Antibody Fv design against an Alphaproteobacteria transposase

The target was a transposase from Alphaproteobacteria, possibly a single domain of it: MGKPNFSDEFKRDAVAQITERGYPVAEVSQRLGVSQHSLYAWKRQLARHVSGDASKDAEIRQLKRELARVTEERDILKNVWPAPSARAKWMV

The starting Fv, numbered sequentially along each chain, was: VH: QVKLQQSGAEFVKAGASVKLSCKTSGYTFTDFAMHWVKQSPGQGLEWIGEIIPEKGKTNYNQKFKGKATLTVDKSSSTAYMHLNSLTSEDSAVYYCTSPPYDEGSWGQGTTVTVSS VL: DIELTQSPLSLPVSLGDQASISCTSSQSLDKYSIFNSLHWYLQKPGQSPKLLIYTVSNRASGVPDRFSGSGSGTDFTLKISRVEAADLGIYFCSQDSRLPSTFGGGTKLEIK

Predicted structure:
């Protein structure tokens, strides 16, 4: 049985529930139907990408902006729910 | 089995405060946020807020900020809700609920009756 | 805040009837949440709410298969294929896609 492939945006948003909003991994796992193993792996992967100097942080931000633009052009009506604060204006 | 046992009914005068409790068993208390819900007669259900037990982080419905304060005691697996400055509009049944979905449980409810 | 509007407010039935309850959200739930979170509860007199359906269409443990949930976007439906006496009470939809979590106003399923 196959589970859907998860977009990078979905993974980031899922991990943000844990790292930024403080929700327990067990709860996020249950709510999303994603294994705790996957959530820990995604959290570790994202931590490696941001654990660098300021120049790596700037490059990561630039690449994320470019990825978001390309992904939006491809999947305009299929985007996974983004973080509520940044997009609430457009959703209302 | 998941069980949420709430404290007994409260009969208090306007202006008073109450502290309601929700003692849990049958699951790992720190694995799930605890939610509180108000049910007024004829008014339906209102989400008050949540507390994430590990670090005590809270998220409140704006309507209840300043009215409700959520806390936990991890050592006793117990969540608390403090309601201040009570008015007749606070008379309701209050529920705690956790964990979500299939394991989800609601406490039996605590009736708060506020007399003027 | 996301408002949930239930219809009808009261649903009188005979035992054995099919019943259908609607829940409409003020904003699309699919587009704006990674949690995908529309749920249905039954509250019987003197009891706390009990989960029937979570995440639109999944039956909670012990819930008979005569209950089914469906819908997407803003429009969601709970169906009961053959109403039994144990099904009487007030049905609520709820969402936790965006905080604050909100509930529908309730639909009372009652005997004609």
């Amino acid at each position: 049985m196959g589970k859907p492939n998860f977009s990078d945006e979905f993974k980031r948003d899922a991990v943000a529930q844990i790292t930024e909003r403080g929700y327990p991994v067990a709860e996020v796992s249950q709510r999303l139907g994603v294994s705790q193993h996957s959530l820990y792996a995604w959290k570790r992967q994202l931590a490696r990408h941001v654990s660098g100097d300021a120049s790596k942080d700037a490059e990561i931000r630039q690449l994320k902006r470019e990825l978001a633009r390309v992904t939006e052009e491809r999947d305009i009506l299929k985007n996974v729910w983004p973080a509520p604060s940044a997009r609430a204006k457009w959703m209302v | 089995q998941v069980k949420l046992q709430q404290s007994g009914a409260e009969f208090v005068k306007a202006g008073a405060s109450v502290k309601l409790s929700c003692k849990t068993s049958g699951y790992t208390f720190t694995d799930f946020a605890m939610h509180w819900v108000k049910q007024s007669p004829g008014q339906g259900l209102e989400w008050i807020g949540e507390i994430i037990p590990e670090k005590g982080k809270t998220n409140y419905n704006q309507k209840f900020k300043g009215k409700a304060t959520l806390t936990v005691d991890k050592s006793s697996s117990t969540a608390y809700m403090h309601l201040n400055s009570l008015t007749s509009e606070d008379s309701a049944v209050y529920y705690c609920t956790s964990p979500p979905y299939d394991e989800g449980s609601w406490g039996q409810g605590t009736t708060v009756t506020v007399s003027s | 805040d996301i408002e949930l509007t239930q219809s009808p407010l009261s649903l009188p039935v005979s035992l054995g009837d099919q019943a259908s309850i609607s829940c409409t959200s003020s904003q699309s739930l699919d587009k704006y949440s990674i949690f995908n979170s529309l749920h249905w509860y039954l509250q019987k007199p003197g009891q706390s709410p009990k989960l029937l359906i979570y995440t639109v269409s999944n039956r909670a443990s012990g819930v008979p298969d005569r209950f089914s949930g469906s819908g997407s976007g803003t429009d969601f439906t709970l169906k009961i294929s053959r109403v039994e006496a144990a099904d009487l009470g007030i049905y609520f939809c709820s969402q936790d896609s965006r905080l604050p979590s909100t509930f529908g106003g309730g639909t009372k399923l009652e005997i004609k």

Nothing was measured in the lab, and every structure and effect described here was a computed prediction.

The first candidate changed VL aspartate 96 to asparagine and VL serine 97 to tyrosine, both in CDR-L3. Asp96 had formed a salt bridge with target Arg31, while Ser97 had no stable contact. Predicted binding was far weaker than for the starting design, which remained the incumbent. No reliable complex emerged. Losing the charge opposite Arg31 was a plausible cause, though the bulky tyrosine may have contributed.

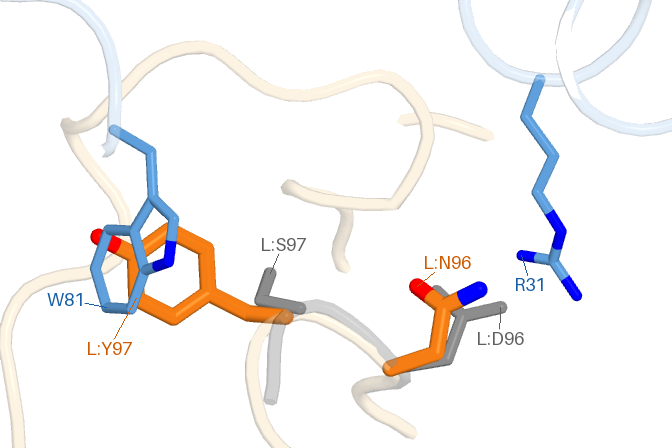
VL aspartate 96 to asparagine and serine 97 to tyrosine are overlaid on the earlier pose near target Arg31 and Trp81, with old side chains gray, new ones orange and target residues blue. Dashes in these pictures mark polar contacts in a single prediction; the text counts only contacts that most of the models share.

The second candidate paired VH isoleucine 52 to proline (CDR-H2) with VL tyrosine 32 to histidine (CDR-L1). Ile52 had rested against the target loop of Gly22, Tyr23 and Pro24, and Tyr32 had no lasting contact. Predicted affinity fell. In a shifted pose, Pro52 reached only Gly22, and VH Lys57 lost its hydrogen bonds to the target backbone at Glu20 and Arg21. Proline probably covered the loop less well.

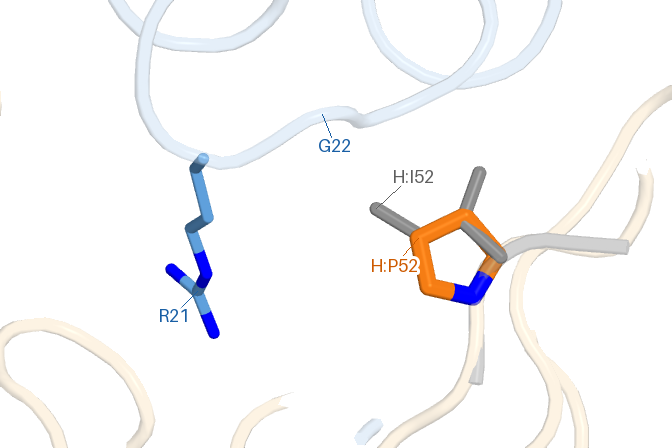
VH isoleucine 52 to proline is shown in the new pose with target Arg21 and Gly22.

Next came VH proline 100 to tyrosine (CDR-H3) with VL tyrosine 32 to methionine. Pro100 had lain against target Glu27 and hydrogen-bonded through its backbone to Gln30, whereas Tyr32 was uninvolved. The pair was computed to be unfavorable. The pose moved, Tyr100 only grazed Gln30, and VH Tyr101 no longer leaned on target Arg31. Proline's rigidity may have helped position this loop.

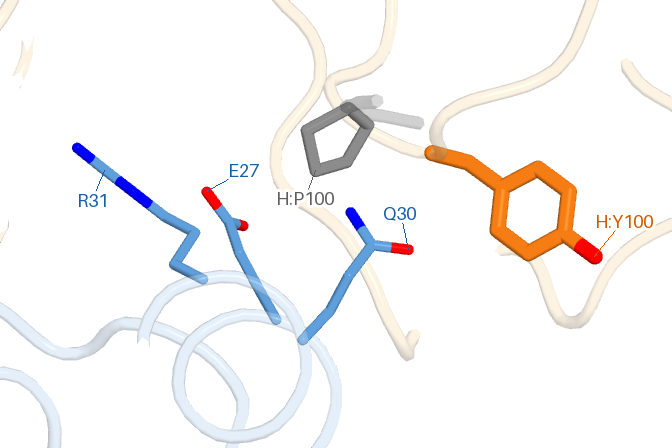
VH proline 100 to tyrosine is shown with target Glu27, Gln30 and Arg31.

VL serine 28 to aspartate altered a CDR-L1 residue with no regular target contact. It was predicted to be tolerated, with essentially no change, and was not carried forward. Asp28 also stayed clear of the target, so its charge presumably had nothing to act on.

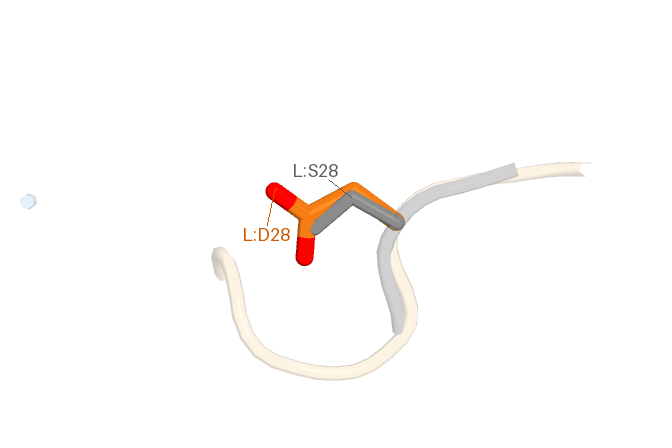
VL serine 28 to aspartate is shown with no target residue close enough to draw.

The fifth candidate combined VH phenylalanine 32 to serine (CDR-H1) with VL phenylalanine 35 to tyrosine (CDR-L1). Phe32 had covered target Glu27 and Gln30, and Phe35 had touched target Gln17, Arg31 and Leu32. The candidate was predicted to bind more weakly. As the pose shifted, Ser32 merely brushed Pro24 and Glu27, while Tyr35 hydrogen-bonded to Gln17 but left Arg31 and Leu32. The new bond apparently did not repay the lost packing.

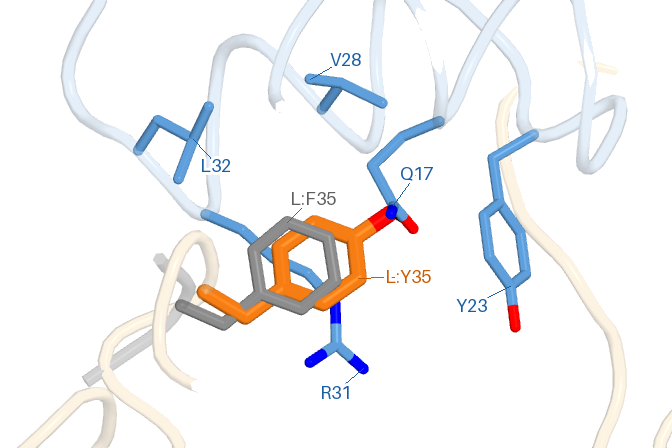
VL phenylalanine 35 to tyrosine is shown with target Gln17, Tyr23, Val28, Arg31 and Leu32.

VH glutamate 103 to phenylalanine (CDR-H3) was tested with VL serine 33 to glutamate (CDR-L1). Glu103 had just reached target Gln30, and Ser33 had no consistent partner. Predicted binding was weaker. Phe103 settled against Gln30 and Glu33 found no partner, so the contacts did not explain the decline.

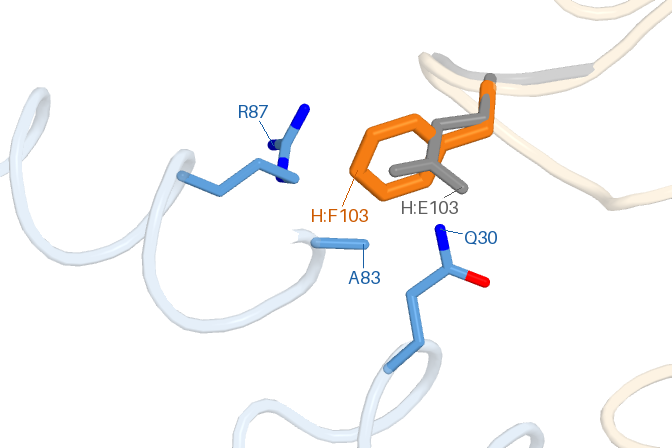
VH glutamate 103 to phenylalanine is shown in the new pose with target Gln30, Ala83 and Arg87.

VH phenylalanine 32 to proline, made alone, replaced the ring lying over target Glu27 and Gln30. It was predicted to be severely damaging, and no trustworthy pose was found. Besides removing the ring, proline may have distorted the backbone at neighboring VH Asp31 and Ala33, which hydrogen-bonded to Glu27.

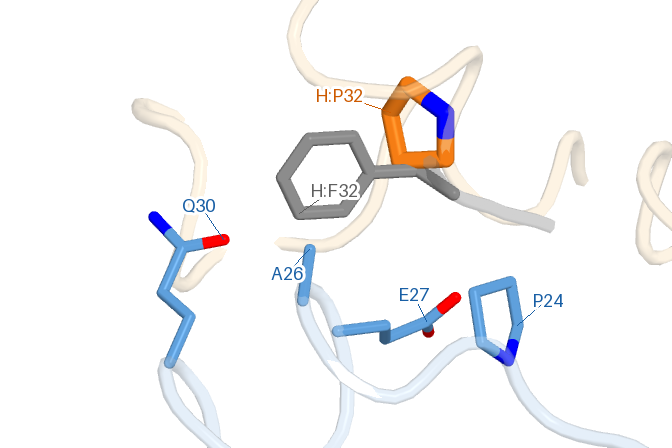
VH phenylalanine 32 to proline is overlaid on the earlier pose with target Pro24, Ala26, Glu27 and Gln30.

VH proline 100 to valine revisited the CDR-H3 residue touching target Glu27 and Gln30. Predicted affinity dropped. Val100 made no stable contact, the pose shifted, and VH Lys57 lost its bond to target Arg21. Since neither valine nor tyrosine reproduced proline's contacts, its effect on loop shape probably mattered.

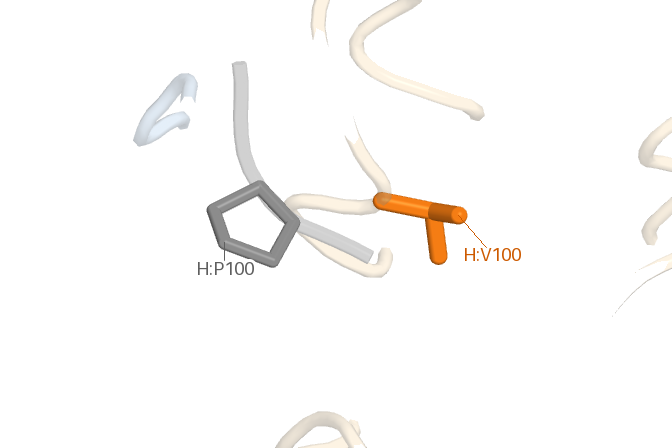
VH proline 100 to valine is shown with no target residue near enough to draw.

The ninth candidate joined VH phenylalanine 32 to leucine, at the contact with target Glu27 and Gln30, to VL serine 97 to glutamine, at a position without a steady partner. The combination was computed to be highly unfavorable and gave no dependable complex. Leucine may have been a poor stand-in for a flat ring, although Gln97 could not be ruled out.

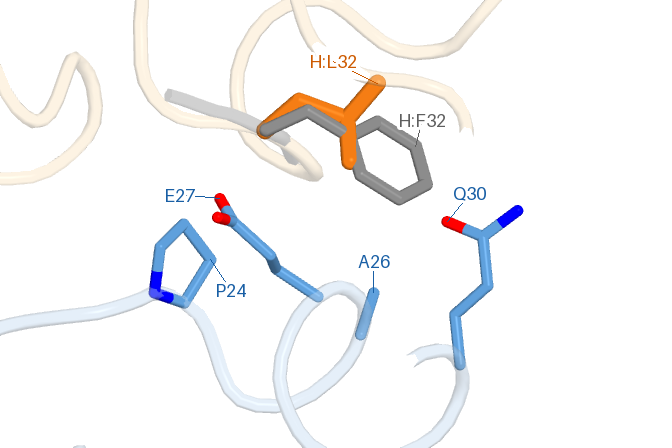
VH phenylalanine 32 to leucine is shown with target Pro24, Ala26, Glu27 and Gln30.

VL phenylalanine 35 to lysine came with VL arginine 98 to isoleucine (CDR-L3). Phe35 had sat against target Gln17, Arg31 and Leu32, and Arg98 had no firm contact. Predicted binding was stronger, and this candidate became the incumbent. In a shifted pose, Lys35 formed salt bridges with target Glu9 and Asp13, and Ile98 lightly touched target Arg21. VL Ser33 now met Asp13, while VL Ile34 moved from Phe10 and Asp13 toward Arg31. Placing a positive charge near acidic residues and removing one near an arginine could both have helped, but neither substitution was tested alone.

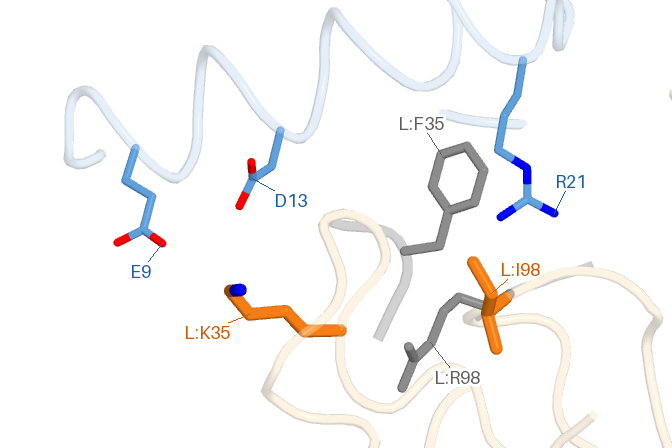
VL phenylalanine 35 to lysine and arginine 98 to isoleucine are shown in the new pose with target Glu9, Asp13 and Arg21.

On that background, VH phenylalanine 32 to isoleucine and VH isoleucine 52 to leucine altered the contacts with target Glu27 and Gln30 and with the Gly22 to Pro24 loop, respectively. Predicted affinity fell sharply, and no credible pose remained. Both side chains stayed hydrophobic, suggesting that shape mattered at one or both sites.

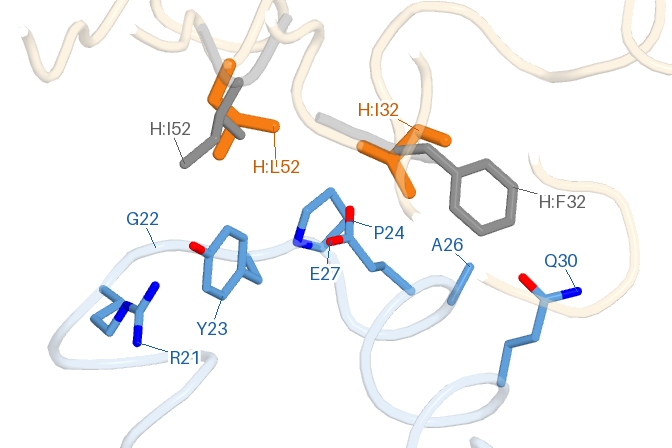
VH isoleucine 52 to leucine and phenylalanine 32 to isoleucine are overlaid on the earlier pose with target Arg21 through Pro24, Ala26, Glu27 and Gln30.

VH aspartate 102 to methionine changed a CDR-H3 residue in marginal contact with target Gln30. The candidate was predicted to bind more tightly and became the incumbent. Met102 itself still only skimmed Gln30. However, VH Tyr101 traded its hydrogen bond to target Arg31 for bonds to Glu27 and Gln30, VL Asp96 gained a backbone bond to Arg31, and VH Pro100 drew away from Glu27. The benefit seemed indirect, perhaps from removing a negative charge near Glu27 and letting the loop resettle.

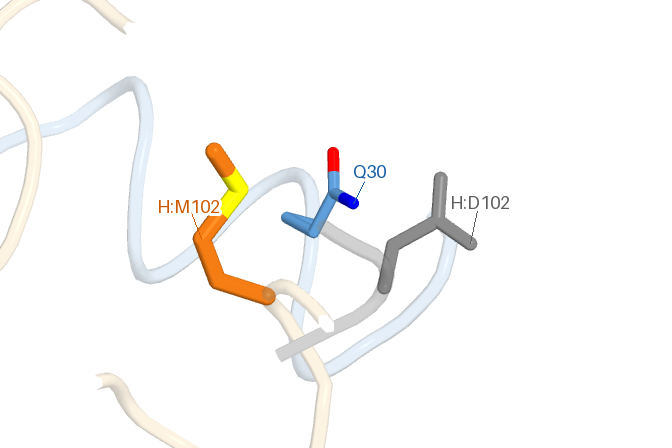
VH aspartate 102 to methionine is shown with target Gln30.

VH phenylalanine 32 to lysine was then combined with VL isoleucine 34 to aspartate (CDR-L1). Phe32 had contacted target Glu27 and Gln30, and Ile34 target Gln17 and Arg31. Predicted binding was much weaker. Asp34 formed a salt bridge with Arg31, but Lys32 made only glancing contact with Pro24 and Glu27. Complementary charges apparently could not replace the nonpolar packing.

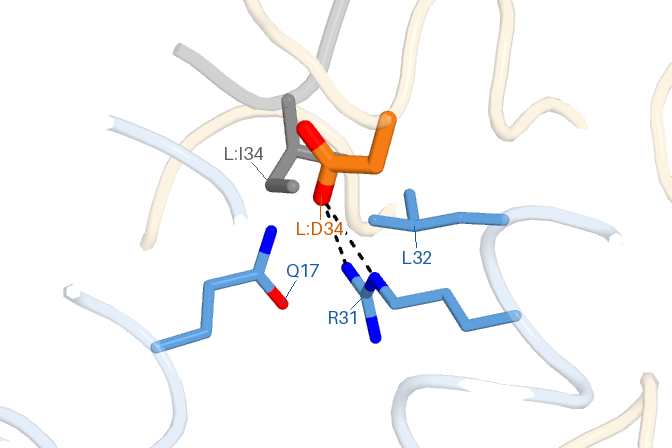
VL isoleucine 34 to aspartate is shown with target Gln17, Arg31 and Leu32.

VH isoleucine 52 to glutamate, on its own, put a charge at the contact with target Gly22, Tyr23 and Pro24. It was computed to be strongly unfavorable, with no convincing complex. Burying a carboxylate against this largely nonpolar patch would probably have been costly.

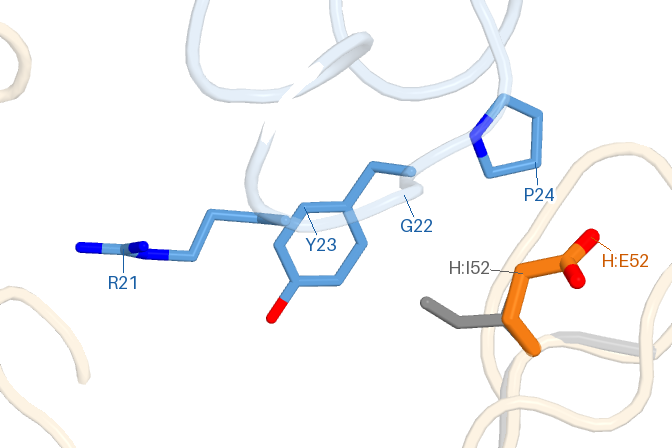
VH isoleucine 52 to glutamate is overlaid on the earlier pose with target Arg21, Gly22, Tyr23 and Pro24.

VL serine 37 to proline replaced a CDR-L1 residue that hydrogen-bonded to target Arg31 in the incumbent. The substitution was predicted to be very damaging. Pro37 scarcely reached Arg31, VL Ile34 left target Gln17 and Arg31, and VL Ser33 moved from target Asp13 to Phe10. Proline likely both removed the bond and reshaped the loop.

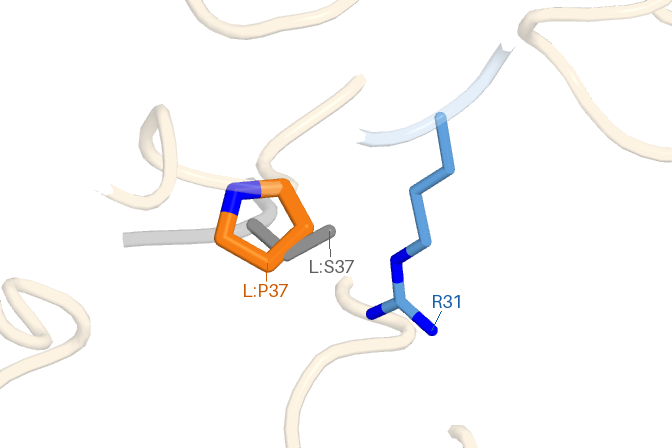
VL serine 37 to proline is shown with target Arg31.

Another candidate carried VH methionine 102 to valine and VL serine 33 to glutamine. Met102 had grazed target Gln30, and Ser33 had lain against target Asp13. Predicted affinity declined. Gln33 kept that contact, but Val102 made none. VH Tyr101 lost its backbone bond to Gln30, and VL Ser37 and Asp96 lost hydrogen bonds to target Arg31. This partial reversal of the methionine's effects hinted that being uncharged was not enough at position 102, though Gln33 may have shared responsibility.

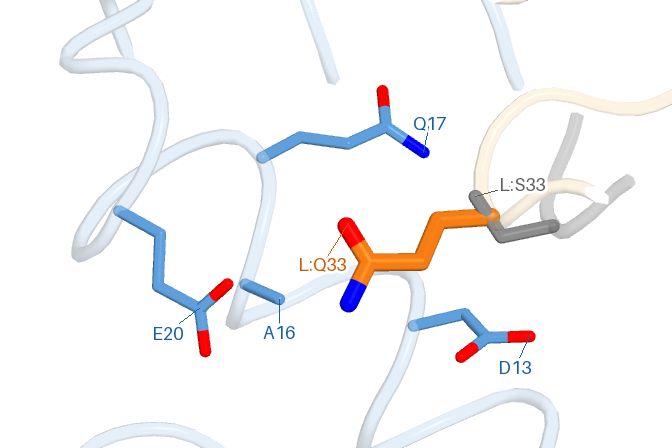
VL serine 33 to glutamine is shown with target Asp13, Ala16, Gln17 and Glu20.

VH isoleucine 52 to phenylalanine was paired with VH glutamate 103 to leucine. Ile52 had covered target Gly22 to Pro24, while Glu103 by then had no stable contact. The candidate was predicted to bind far more weakly. Phe52 touched the same loop and Leu103 stayed unengaged, but VH Glu50 lost its hydrogen bond and packing with target Tyr23. The larger ring may have crowded out its neighbor.

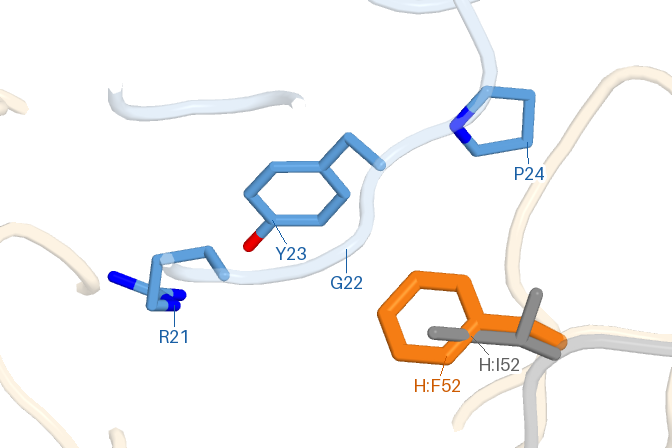
VH isoleucine 52 to phenylalanine is shown in the new pose with target Arg21, Gly22, Tyr23 and Pro24.

VL isoleucine 34 to leucine was made with VL aspartate 96 to asparagine. Ile34 had touched target Gln17 and Arg31, and Asp96 had held Arg31 by a salt bridge and a backbone hydrogen bond. Predicted binding weakened. The pose shifted, with Leu34 against target Phe10, Asp13 and Leu32, and Asn96 making a backbone bond to target Arg21. Both had left Arg31, again suggesting that the aspartate's charge was useful.

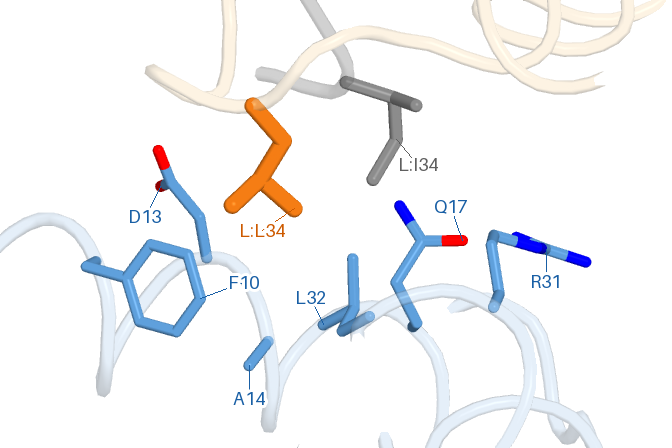
VL isoleucine 34 to leucine is shown with target Phe10, Asp13, Ala14, Gln17, Arg31 and Leu32.

The best design carried VL phenylalanine 35 to lysine, VL arginine 98 to isoleucine and VH aspartate 102 to methionine. It had a confidently modelled interface and far stronger predicted binding than the start. Its sequence was: VH: QVKLQQSGAEFVKAGASVKLSCKTSGYTFTDFAMHWVKQSPGQGLEWIGEIIPEKGKTNYNQKFKGKATLTVDKSSSTAYMHLNSLTSEDSAVYYCTSPPYMEGSWGQGTTVTVSS VL: DIELTQSPLSLPVSLGDQASISCTSSQSLDKYSIKNSLHWYLQKPGQSPKLLIYTVSNRASGVPDRFSGSGSGTDFTLKISRVEAADLGIYFCSQDSILPSTFGGGTKLEIK

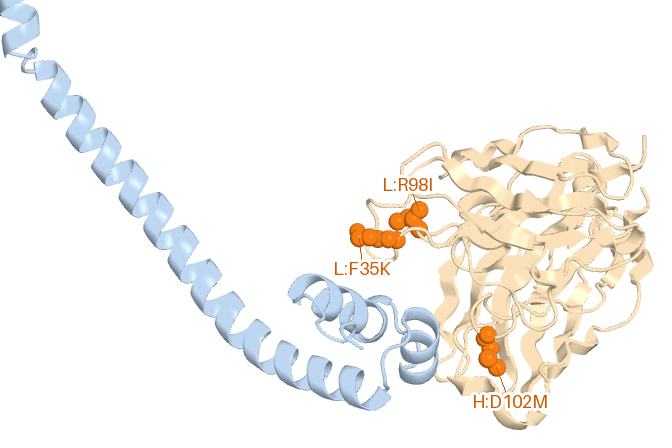
The final complex is shown with the target pale blue, the binder pale orange and the side chains that differ from the start as orange spheres.

Overall, the predictions favored an aromatic ring at VH Phe32 over target Glu27 and Gln30, flanked by backbone bonds from VH Asp31 and Ala33. At the target's Gly22 to Pro24 loop they favored the branched, nonpolar VH Ile52, with VH Glu50 bonding to Tyr23 and VH Lys57 to the Arg21 backbone. In CDR-H3 they favored rigid Pro100, Tyr101 spanning target Glu27, Gln30 and Arg31, and a flexible, uncharged Met102. Arg31 was best served by acidic VL Asp96, hydrogen-bonding VL Ser37 and nonpolar VL Ile34. VL Lys35 and Ile98 were favored as a pair, although neither was among the final model's steady contacts.

The predictions argued against proline at VH 32 or VL 37 and an acid at VH 52. Every candidate that replaced VH Phe32, Ile52 or Pro100, or neutralized VL Asp96, had weaker predicted binding, though most carried a second substitution that may have shared the cost.